# Mutating a minibinder against an ACT domain-containing protein

The starting design was a 67-residue minibinder that laid one helix and one strand against its target, an ACT domain-containing protein from unclassified Candidatus Omnitrophota. All structures and binding outcomes described here were predicted by computer, and none came from an experiment.

Target sequence: MIKAVLERQLMISVNNDVGMLAAVTSVITSTGINLLANCAYAIDNKAAFMFVTDDNNAAKKLLESHNVGVQEEEVIILSIDNKPGVLRAVTDKIAEAGIDLTLMYGSVDPGAELARIVMVAKNNLDVMMLIKTELERS

Starting binder sequence: SSPSKEEILEFLEAALKLFGYPNPEKKAEEITEKILKEMEKNNADFVTIPFLPGGKPPFFSVFKRKS

Co-folded model of the target and the binder:
Amino acid sequence: MIKAVLERQLMISVNNDVGMLAAVTSVITSTGINLLANCAYAIDNKAAFMFVTDDNNAAKKLLESHNVGVQEEEVIILSIDNKPGVLRAVTDKIAEAGIDLTLMYGSVDPGAELARIVMVAKNNLDVMMLIKTELERS
Amino acid sequence: SSPSKEEILEFLEAALKLFGYPNPEKKAEEITEKILKEMEKNNADFVTIPFLPGGKPPFFSVFKRKS
């Protein structure tokens, strides 16, 4: 299976404080909101936490009520079979089409039947059309 | 349990090649060794890896599931 959908991603920036990231995650999940995808990275003394939830509006309001600034961005969520060669087939096609991604992240998780990859491009619709016309199958 | 070397390599090689890194297979091997050591140290169950233009891999975060 190869399938892509457009979604909203939330992003917060914090000082590089691991305790803060855990606190944010706990606050969101304690209200019943589920994290569908997440990633953290650090540049210099800042950390960015990117995540997709099943109720992004509620998650954003919750974080803002705790004085955490939240940015939103449109992303592509790619769902693929968690088996060898499937991811490479997608990324090779993206490269062949000359599409530059500005962000890509995913989890390597042997317990998952599907791999979920988050991608951002300058024009996400170019990626969506490529996947839907040339790659998407059950 | 935790991902295999091959599963980590699969993800890294695809992403490094797409983002235009030189010698993506060799770079993937180097980053995989670091990830596996960190996962063993933390008894981790999975790893997340971001890629950005001009970013310096290996950025990654290892996670343990709550039990």

The binder's first strand paired with a target strand, its Val47, Ile49 and Phe51 making backbone hydrogen bonds to target Val108, Gly106 and Met104, respectively. Alongside, the binder's first helix set Phe11, Ala14, Ala15, Leu18 and Phe19 on a largely nonpolar surface that included target Leu87, Ile94, Leu101 and Met104. Salt bridges joined binder Glu13 to target Arg88, binder Lys17 to target Asp92, and binder Arg65 to target Asp109.

Every mutation below was made in the binder, and each variant was built from, and compared with, the best design so far.

## Proline 3 to arginine and phenylalanine 46 to tyrosine

Changing proline 3 to arginine and phenylalanine 46 to tyrosine left predicted binding about the same, so the starting design was kept. Near the beginning of the helix, Pro3 had rested on target Val108 and Pro110, whereas Arg3 only grazed target Gly111. On the strand, Tyr46 lay against target Asp109 as phenylalanine had. Binder Ile8 gained contact with target Val108, and binder Ala14 lost target Thr91. The two mutations may each have mattered little, or may have offset one another.

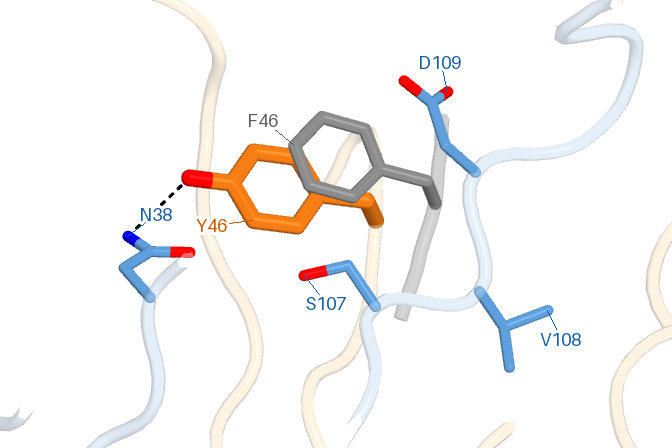
Phenylalanine 46 to tyrosine beside target Asn38, Ser107, Val108 and Asp109, with the old side chain gray, the new one orange and target residues blue. Dashes in these pictures mark polar contacts in a single prediction; some don't hold up in repeat predictions, and the text doesn't count them.

## Proline 3 to alanine and serine 61 to threonine

The variant combining proline 3 to alanine with serine 61 to threonine was a poorer predicted binder. Ala3 had no lasting contact with the target. On the binder's second strand, Ser61 had hydrogen-bonded to the backbone of target Ala40, which Thr61 merely brushed. New contacts from binder Ser4, Glu7 and Ile8 apparently did not compensate, though the decline could not be assigned to either mutation alone.

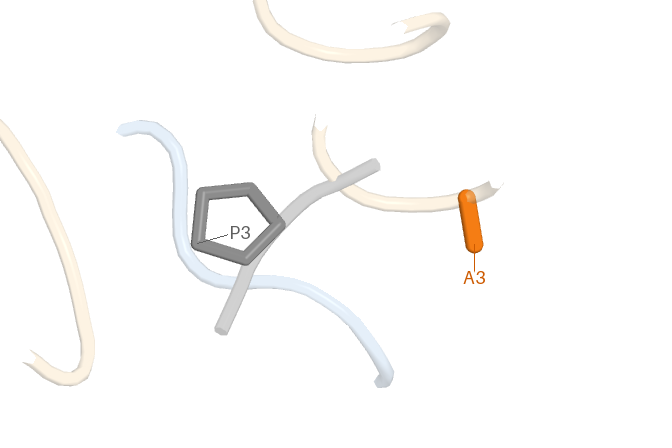
Proline 3 to alanine, with the old binder laid onto the new pose and no target residue near enough to draw.

## Proline 3 to leucine

On its own, proline 3 to leucine was computed to be strongly unfavorable. The compact proline ring had fitted against target Val108 and Pro110, but the leucine variant could not be placed reliably on the target. Keeping the position nonpolar was evidently not enough, and there were no trustworthy new contacts to explain why.

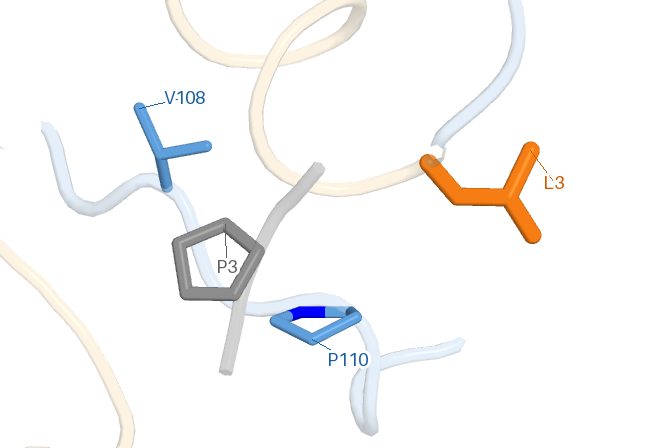
Proline 3 to leucine near target Val108 and Pro110, with the variant laid onto the earlier design's pose.

## Arginine 65 to glutamate

Mutating arginine 65 to glutamate gave a far poorer predicted binder. Arg65, in a loop near the binder's end, had formed a salt bridge with target Asp109, and after the charge reversal the binding arrangement was uncertain. A reasonable inference is that the mutation removed a useful attraction and risked repulsion between two carboxylates.

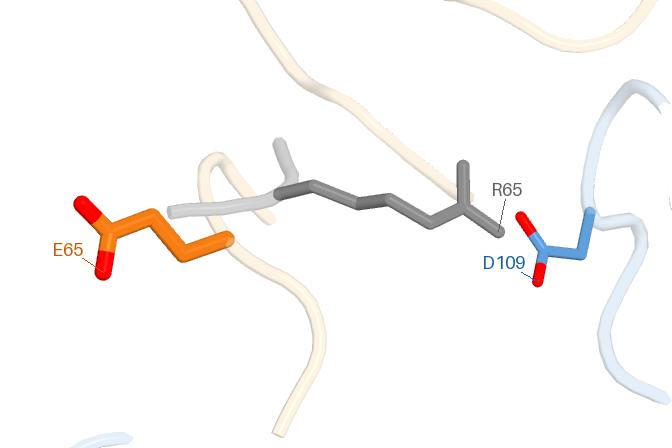
Arginine 65 to glutamate, shown with target Asp109.

## Serine 2 to aspartate

Serine 2 to aspartate was inferior by the score. Ser2 had lightly touched target Pro110, while Asp2 made no consistent contact. The neighboring binder residues also changed partners: Pro3 left target Val108 and Pro110, Ile8 and Ser4 respectively took them up, and Glu7 hydrogen-bonded to target Asn82. The cost may have come from this reseating of the helix end, but the mixed gains and losses pointed to no single cause.

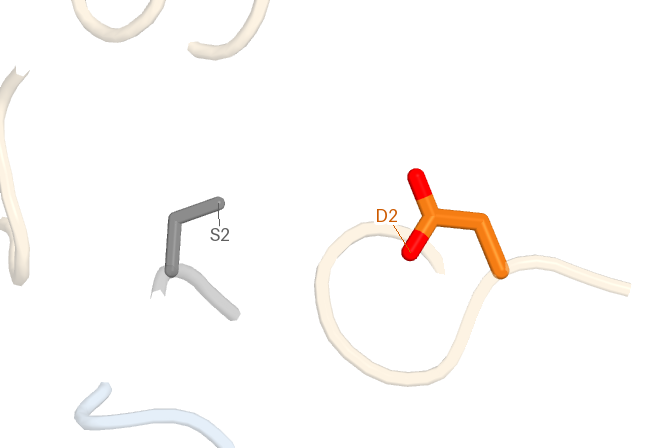
Serine 2 to aspartate, with the old binder laid onto the new pose and no target residue within drawing range.

## Phenylalanine 19 to isoleucine

The mutation of phenylalanine 19 to isoleucine was computed to be highly unfavorable. Phe19 had extended from the helix onto target Leu101 and Met104. Ile19 held neither contact, and binder Phe11 also lost its packing against target Met104. Isoleucine is hydrophobic too, but it is shorter and branches close to the backbone, so it probably lacked the reach to cover this patch.

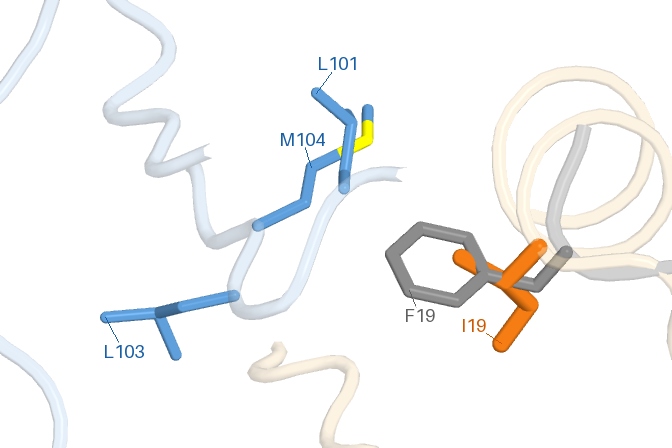
Phenylalanine 19 to isoleucine, with target Leu101, Leu103 and Met104.

## Serine 1 to aspartate and arginine 65 to phenylalanine

Together, serine 1 to aspartate and arginine 65 to phenylalanine made the design far inferior by the score. Ser1 had only skimmed target Pro110, whereas Arg65 had paired with target Asp109. No dependable binding geometry emerged for the variant. Loss of the positive charge was a plausible cause, in keeping with the glutamate variant, but a contribution from Asp1 could not be excluded.

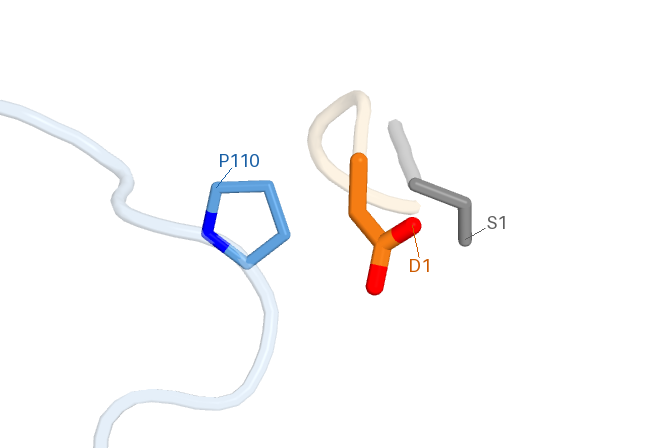
Serine 1 to aspartate, shown with target Pro110.

## Glutamate 13 to histidine

Predicted binding hardly changed on mutating glutamate 13 to histidine, and the mutation was not retained. The salt bridge from this helix position to target Arg88 gave way to a glancing contact. Binder Ala14 and Ala15 also lost their packing on target Arg88 and Met104, respectively. This salt bridge therefore seemed dispensable, as surface charge pairs can be when water solvates the separated partners well.

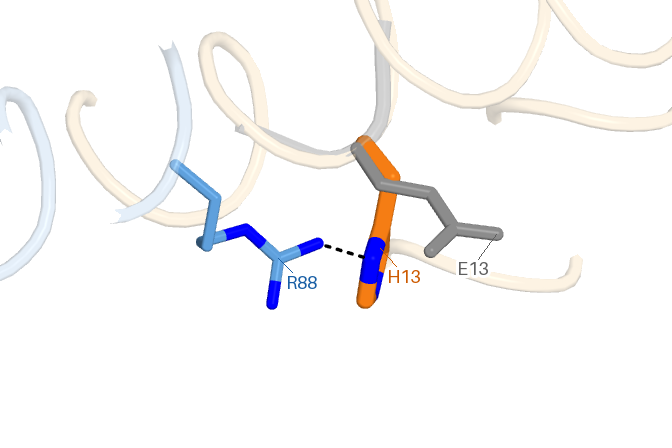
Glutamate 13 to histidine beside target Arg88.

## Alanine 14 to valine and phenylalanine 51 to histidine

A much poorer predicted binder resulted from alanine 14 to valine combined with phenylalanine 51 to histidine. Ala14 had nestled against target Leu87, Arg88 and Thr91, and Phe51 had paired through its backbone with target Met104. The variant's position on the target was unresolved. Valine may have crowded the helix interface, or the more polar histidine may have unsettled the strand, but neither was tested separately.

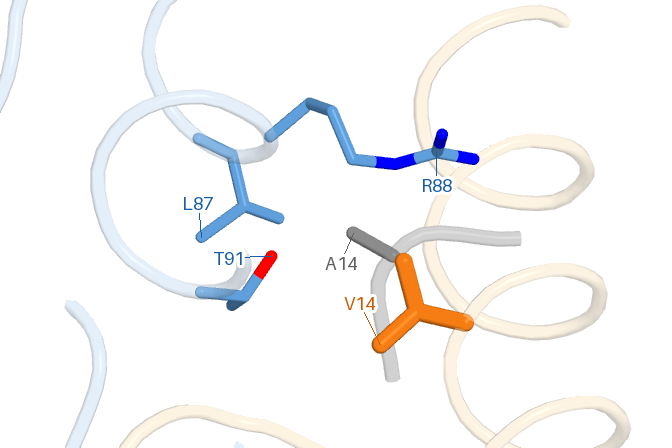
Alanine 14 to valine near target Leu87, Arg88 and Thr91, with the variant laid onto the earlier design's pose.

## Phenylalanine 11 to tyrosine

Phenylalanine 11 to tyrosine was computed to be favorable, and this variant became the best design so far. Phe11 had sat among target Leu87, Met104, Gly106, Val108 and Ile117. Tyr11 preserved most of that packing and added a hydrogen bond to the backbone of target Gly106. A hydroxyl is costly to bury unless it finds a partner, so the new bond plausibly accounted for the gain in this setting.

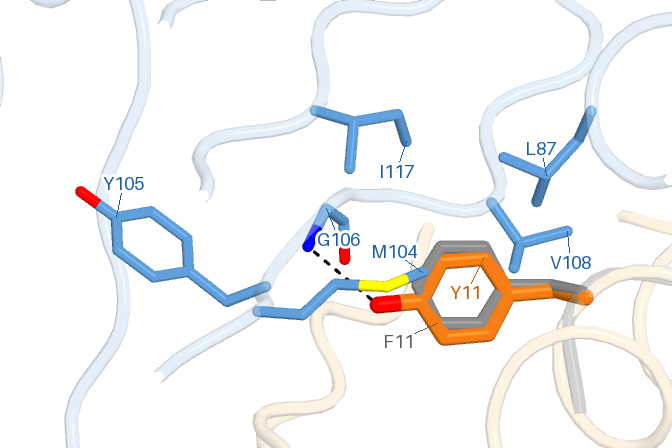
Phenylalanine 11 to tyrosine among target Leu87, Met104, Gly106, Val108 and Ile117.

## Tyrosine 11 to histidine

By the score, tyrosine 11 to histidine was far inferior. Tyr11 had combined nonpolar packing with its bond to target Gly106, whereas the histidine variant had no reliable placement. Histidine can also form hydrogen bonds, but its smaller, more polar ring was probably a poor match for target Leu87, Met104 and Val108.

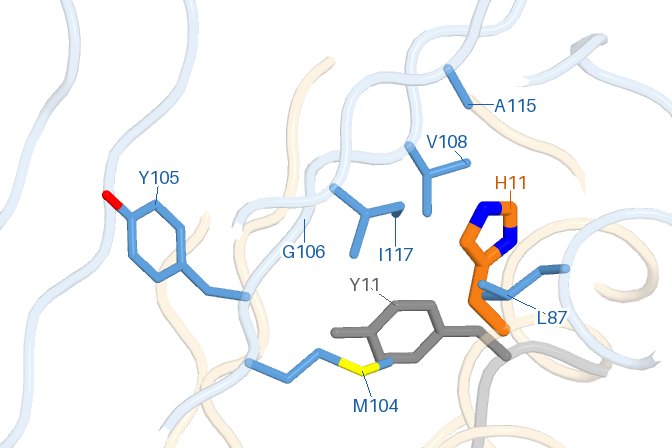
Tyrosine 11 to histidine, with target Leu87, Met104, Gly106, Val108 and Ile117.

## Proline 50 to valine

Changing proline 50 to valine produced a better predicted binder, and Val50 was carried forward with Tyr11. Pro50, in the pairing strand, had contacted target Cys39. Val50 kept that contact and added target Tyr105, although binder Leu52 lost target Leu103. Valine favors an extended backbone, while proline restricts it and lacks an amide hydrogen, so both the extra packing and a more regular strand may have helped.

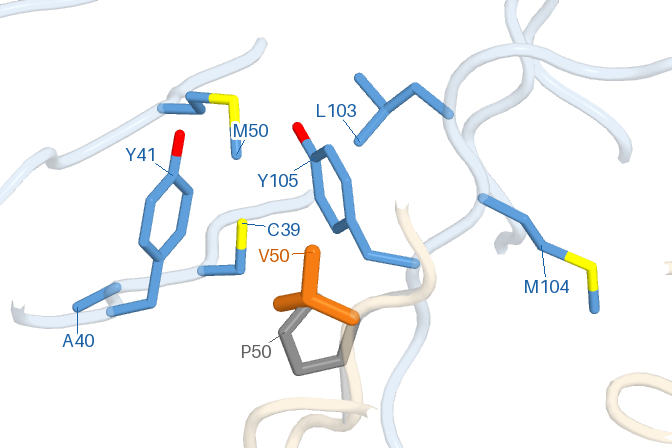
Proline 50 to valine near target Cys39, Tyr41, Leu103 and Tyr105.

## Glutamate 7 to leucine

Glutamate 7 to leucine was computed to be roughly neutral, leaving the best design so far unchanged. Glu7 had made only faint contact with target Val108 and Pro110, while Leu7 lay against target Asn82, Lys83, Pro84 and Pro110. Binder Ile8 gained target Val108, and binder Glu10 hydrogen-bonded to the backbone of target Arg88. However, binder Pro3 came away from target Val108 and Pro110, so the helix may simply have traded one foothold for another.

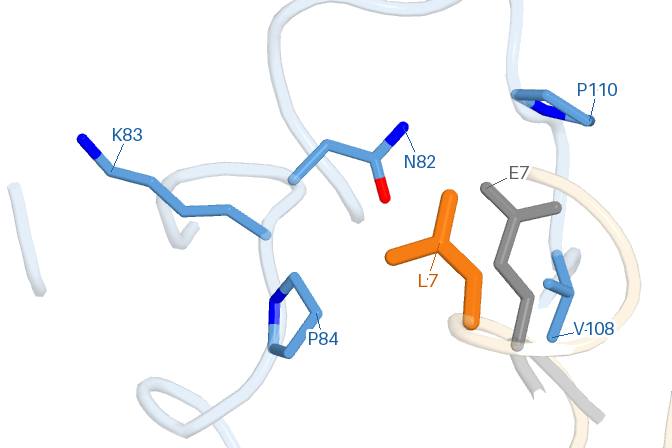
Glutamate 7 to leucine among target Asn82, Lys83, Pro84, Val108 and Pro110.

## Isoleucine 8 to valine

Shortening isoleucine 8 to valine made little difference by the score, and Ile8 stayed. Both side chains only grazed target Val108, so removing one carbon from this helix position probably sacrificed little interface.

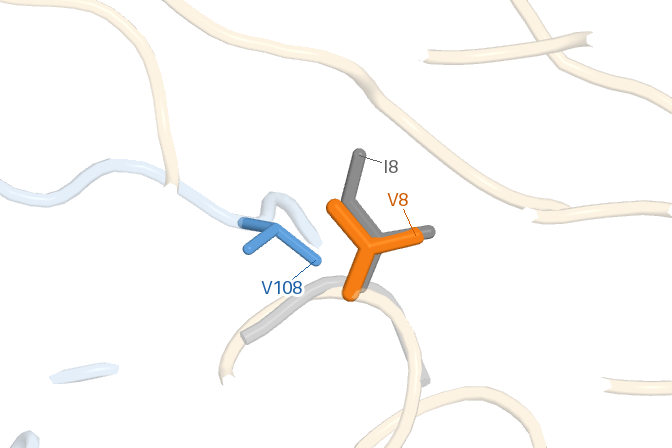
Isoleucine 8 to valine beside target Val108.

## Leucine 52 to tyrosine

The leucine 52 to tyrosine variant was a poorer predicted binder. From the loop after the pairing strand, Leu52 had leaned on target Tyr41. Tyr52 gave up that contact and scarcely reached target Thr102. The longer, rigid ring apparently could not settle where leucine had, so a larger side chain ended up providing less packing.

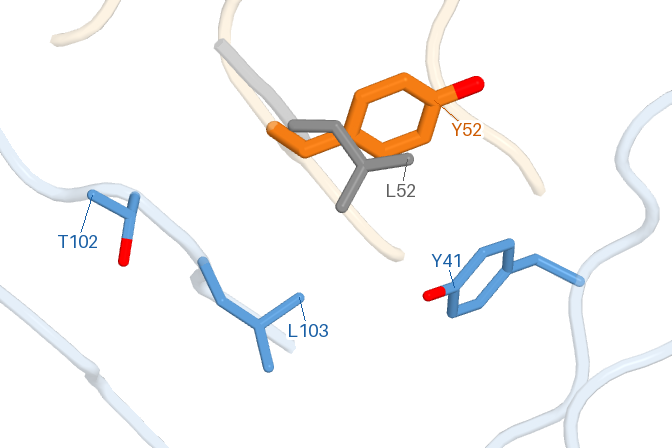
Leucine 52 to tyrosine, with target Tyr41, Thr102 and Leu103.

## Glutamate 7 to leucine and tyrosine 11 to phenylalanine

Pairing glutamate 7 to leucine with tyrosine 11 to phenylalanine was superior by the score, and both mutations joined Val50 in the best design so far. Leu7 again replaced glutamate's faint contacts with packing on target Asn82, Lys83, Pro84 and Pro110. Phe11 gave up the hydrogen bond to target Gly106 and the contact with target Ile117, but stayed in the same pocket and added target Tyr105. Binder Glu6, Ile8 and Glu10 gained packing on target Pro84, Val108 and Gly85, respectively, while binder Pro3 lost its contacts and binder Ala14 lost target Arg88.

Leu7 had been neutral alongside Tyr11, and tyrosine had outperformed phenylalanine when the binder still carried Glu7 and Pro50. The effects thus appeared to depend on context. Perhaps releasing the hydrogen bond let the helix settle in a way that suited Leu7.

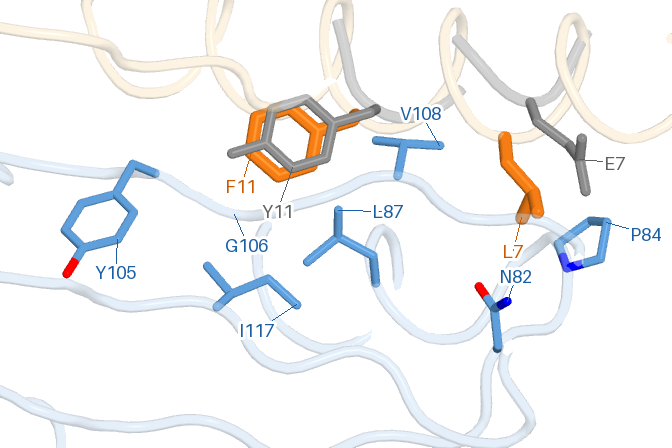
Tyrosine 11 to phenylalanine and glutamate 7 to leucine, with target Asn82, Pro84, Leu87, Tyr105, Gly106 and Val108.

## Arginine 65 to lysine

Arginine 65 to lysine yielded a comparable predicted binder and was not carried forward. Lys65 preserved the salt bridge to target Asp109, although binder Phe59 lost contact with target Ile43. Set beside the glutamate and phenylalanine variants, this suggested that positive charge mattered more than arginine's particular shape.

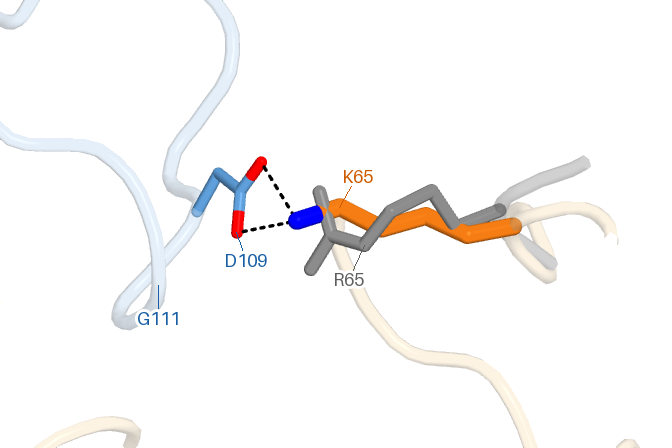
Arginine 65 to lysine near target Asp109 and Gly111.

## Valine 47 to isoleucine

Enlarging valine 47 to isoleucine was computed to be unfavorable. Both residues packed against target Val108 and shared a backbone hydrogen bond with it. Elsewhere, binder Thr48 shifted its packing from target Cys39 to Ser107. Binder Glu10 and Phe19 lost packing on target Arg88 and Thr102, respectively, while binder Phe11 and Ala14 gained target Ile117 and Arg88. The extra bulk may have nudged the whole interface, but the contacts did not clearly explain the decline.

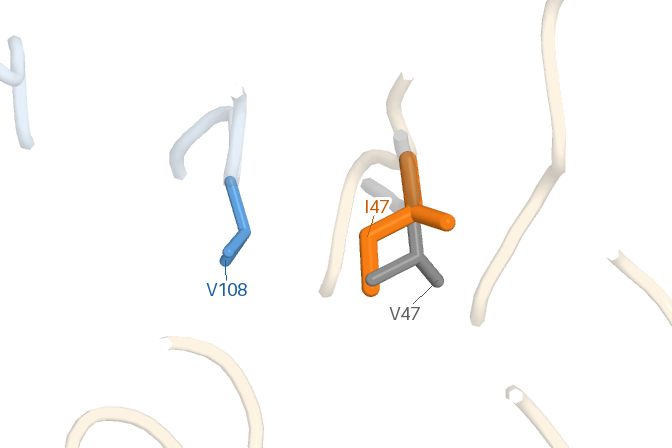
Valine 47 to isoleucine beside target Val108.

## The overall best design: glutamate 7 to leucine and proline 50 to valine

The best design overall was a far better predicted binder than the start, and its interface was modelled with confidence. It differed only by Leu7 and Val50, since position 11 had returned to phenylalanine.

Final binder sequence: SSPSKELILEFLEAALKLFGYPNPEKKAEEITEKILKEMEKNNADFVTIVFLPGGKPPFFSVFKRKS

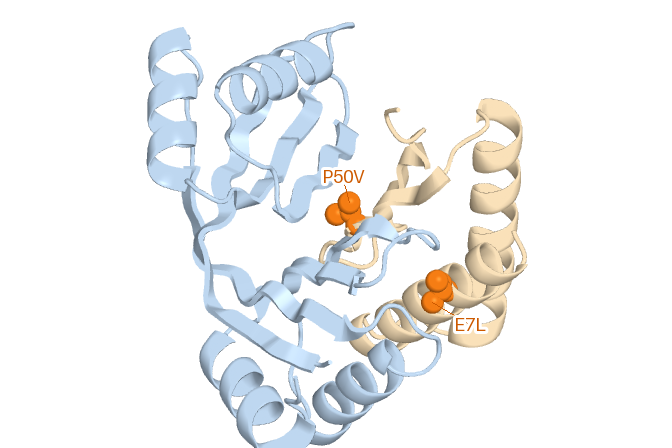
The whole final complex, with the target pale blue, the binder pale orange and the side chains that differ from the start as orange spheres.

## What this target wants from a binder

The predictions favored a binder that paired a strand with target Met104, Gly106 and Val108 and covered the adjoining nonpolar surface with a helix. On that strand, valine was preferred to proline at position 50, facing target Cys39 and Tyr105, and to the larger isoleucine at position 47.

On the binder helix, they favored phenylalanine or tyrosine at position 11 and phenylalanine at position 19, which reached target Leu101 and Met104. The best combination placed binder Phe11 together with Leu7, the latter against the target loop around Pro84. Binder Glu10, Ala14 and Leu18 also lined the final interface, although none was mutated alone. In the binder's loops, leucine at position 52 suited target Tyr41, and arginine or lysine at position 65 suited target Asp109.

The predictions argued against histidine at binder position 11, isoleucine at 19, tyrosine at 52 and loss of the positive charge at 65. Aspartate at 2 and leucine at 3 were also disfavored in the starting design, whereas valine at 8 and histidine at 13 were tolerated without benefit.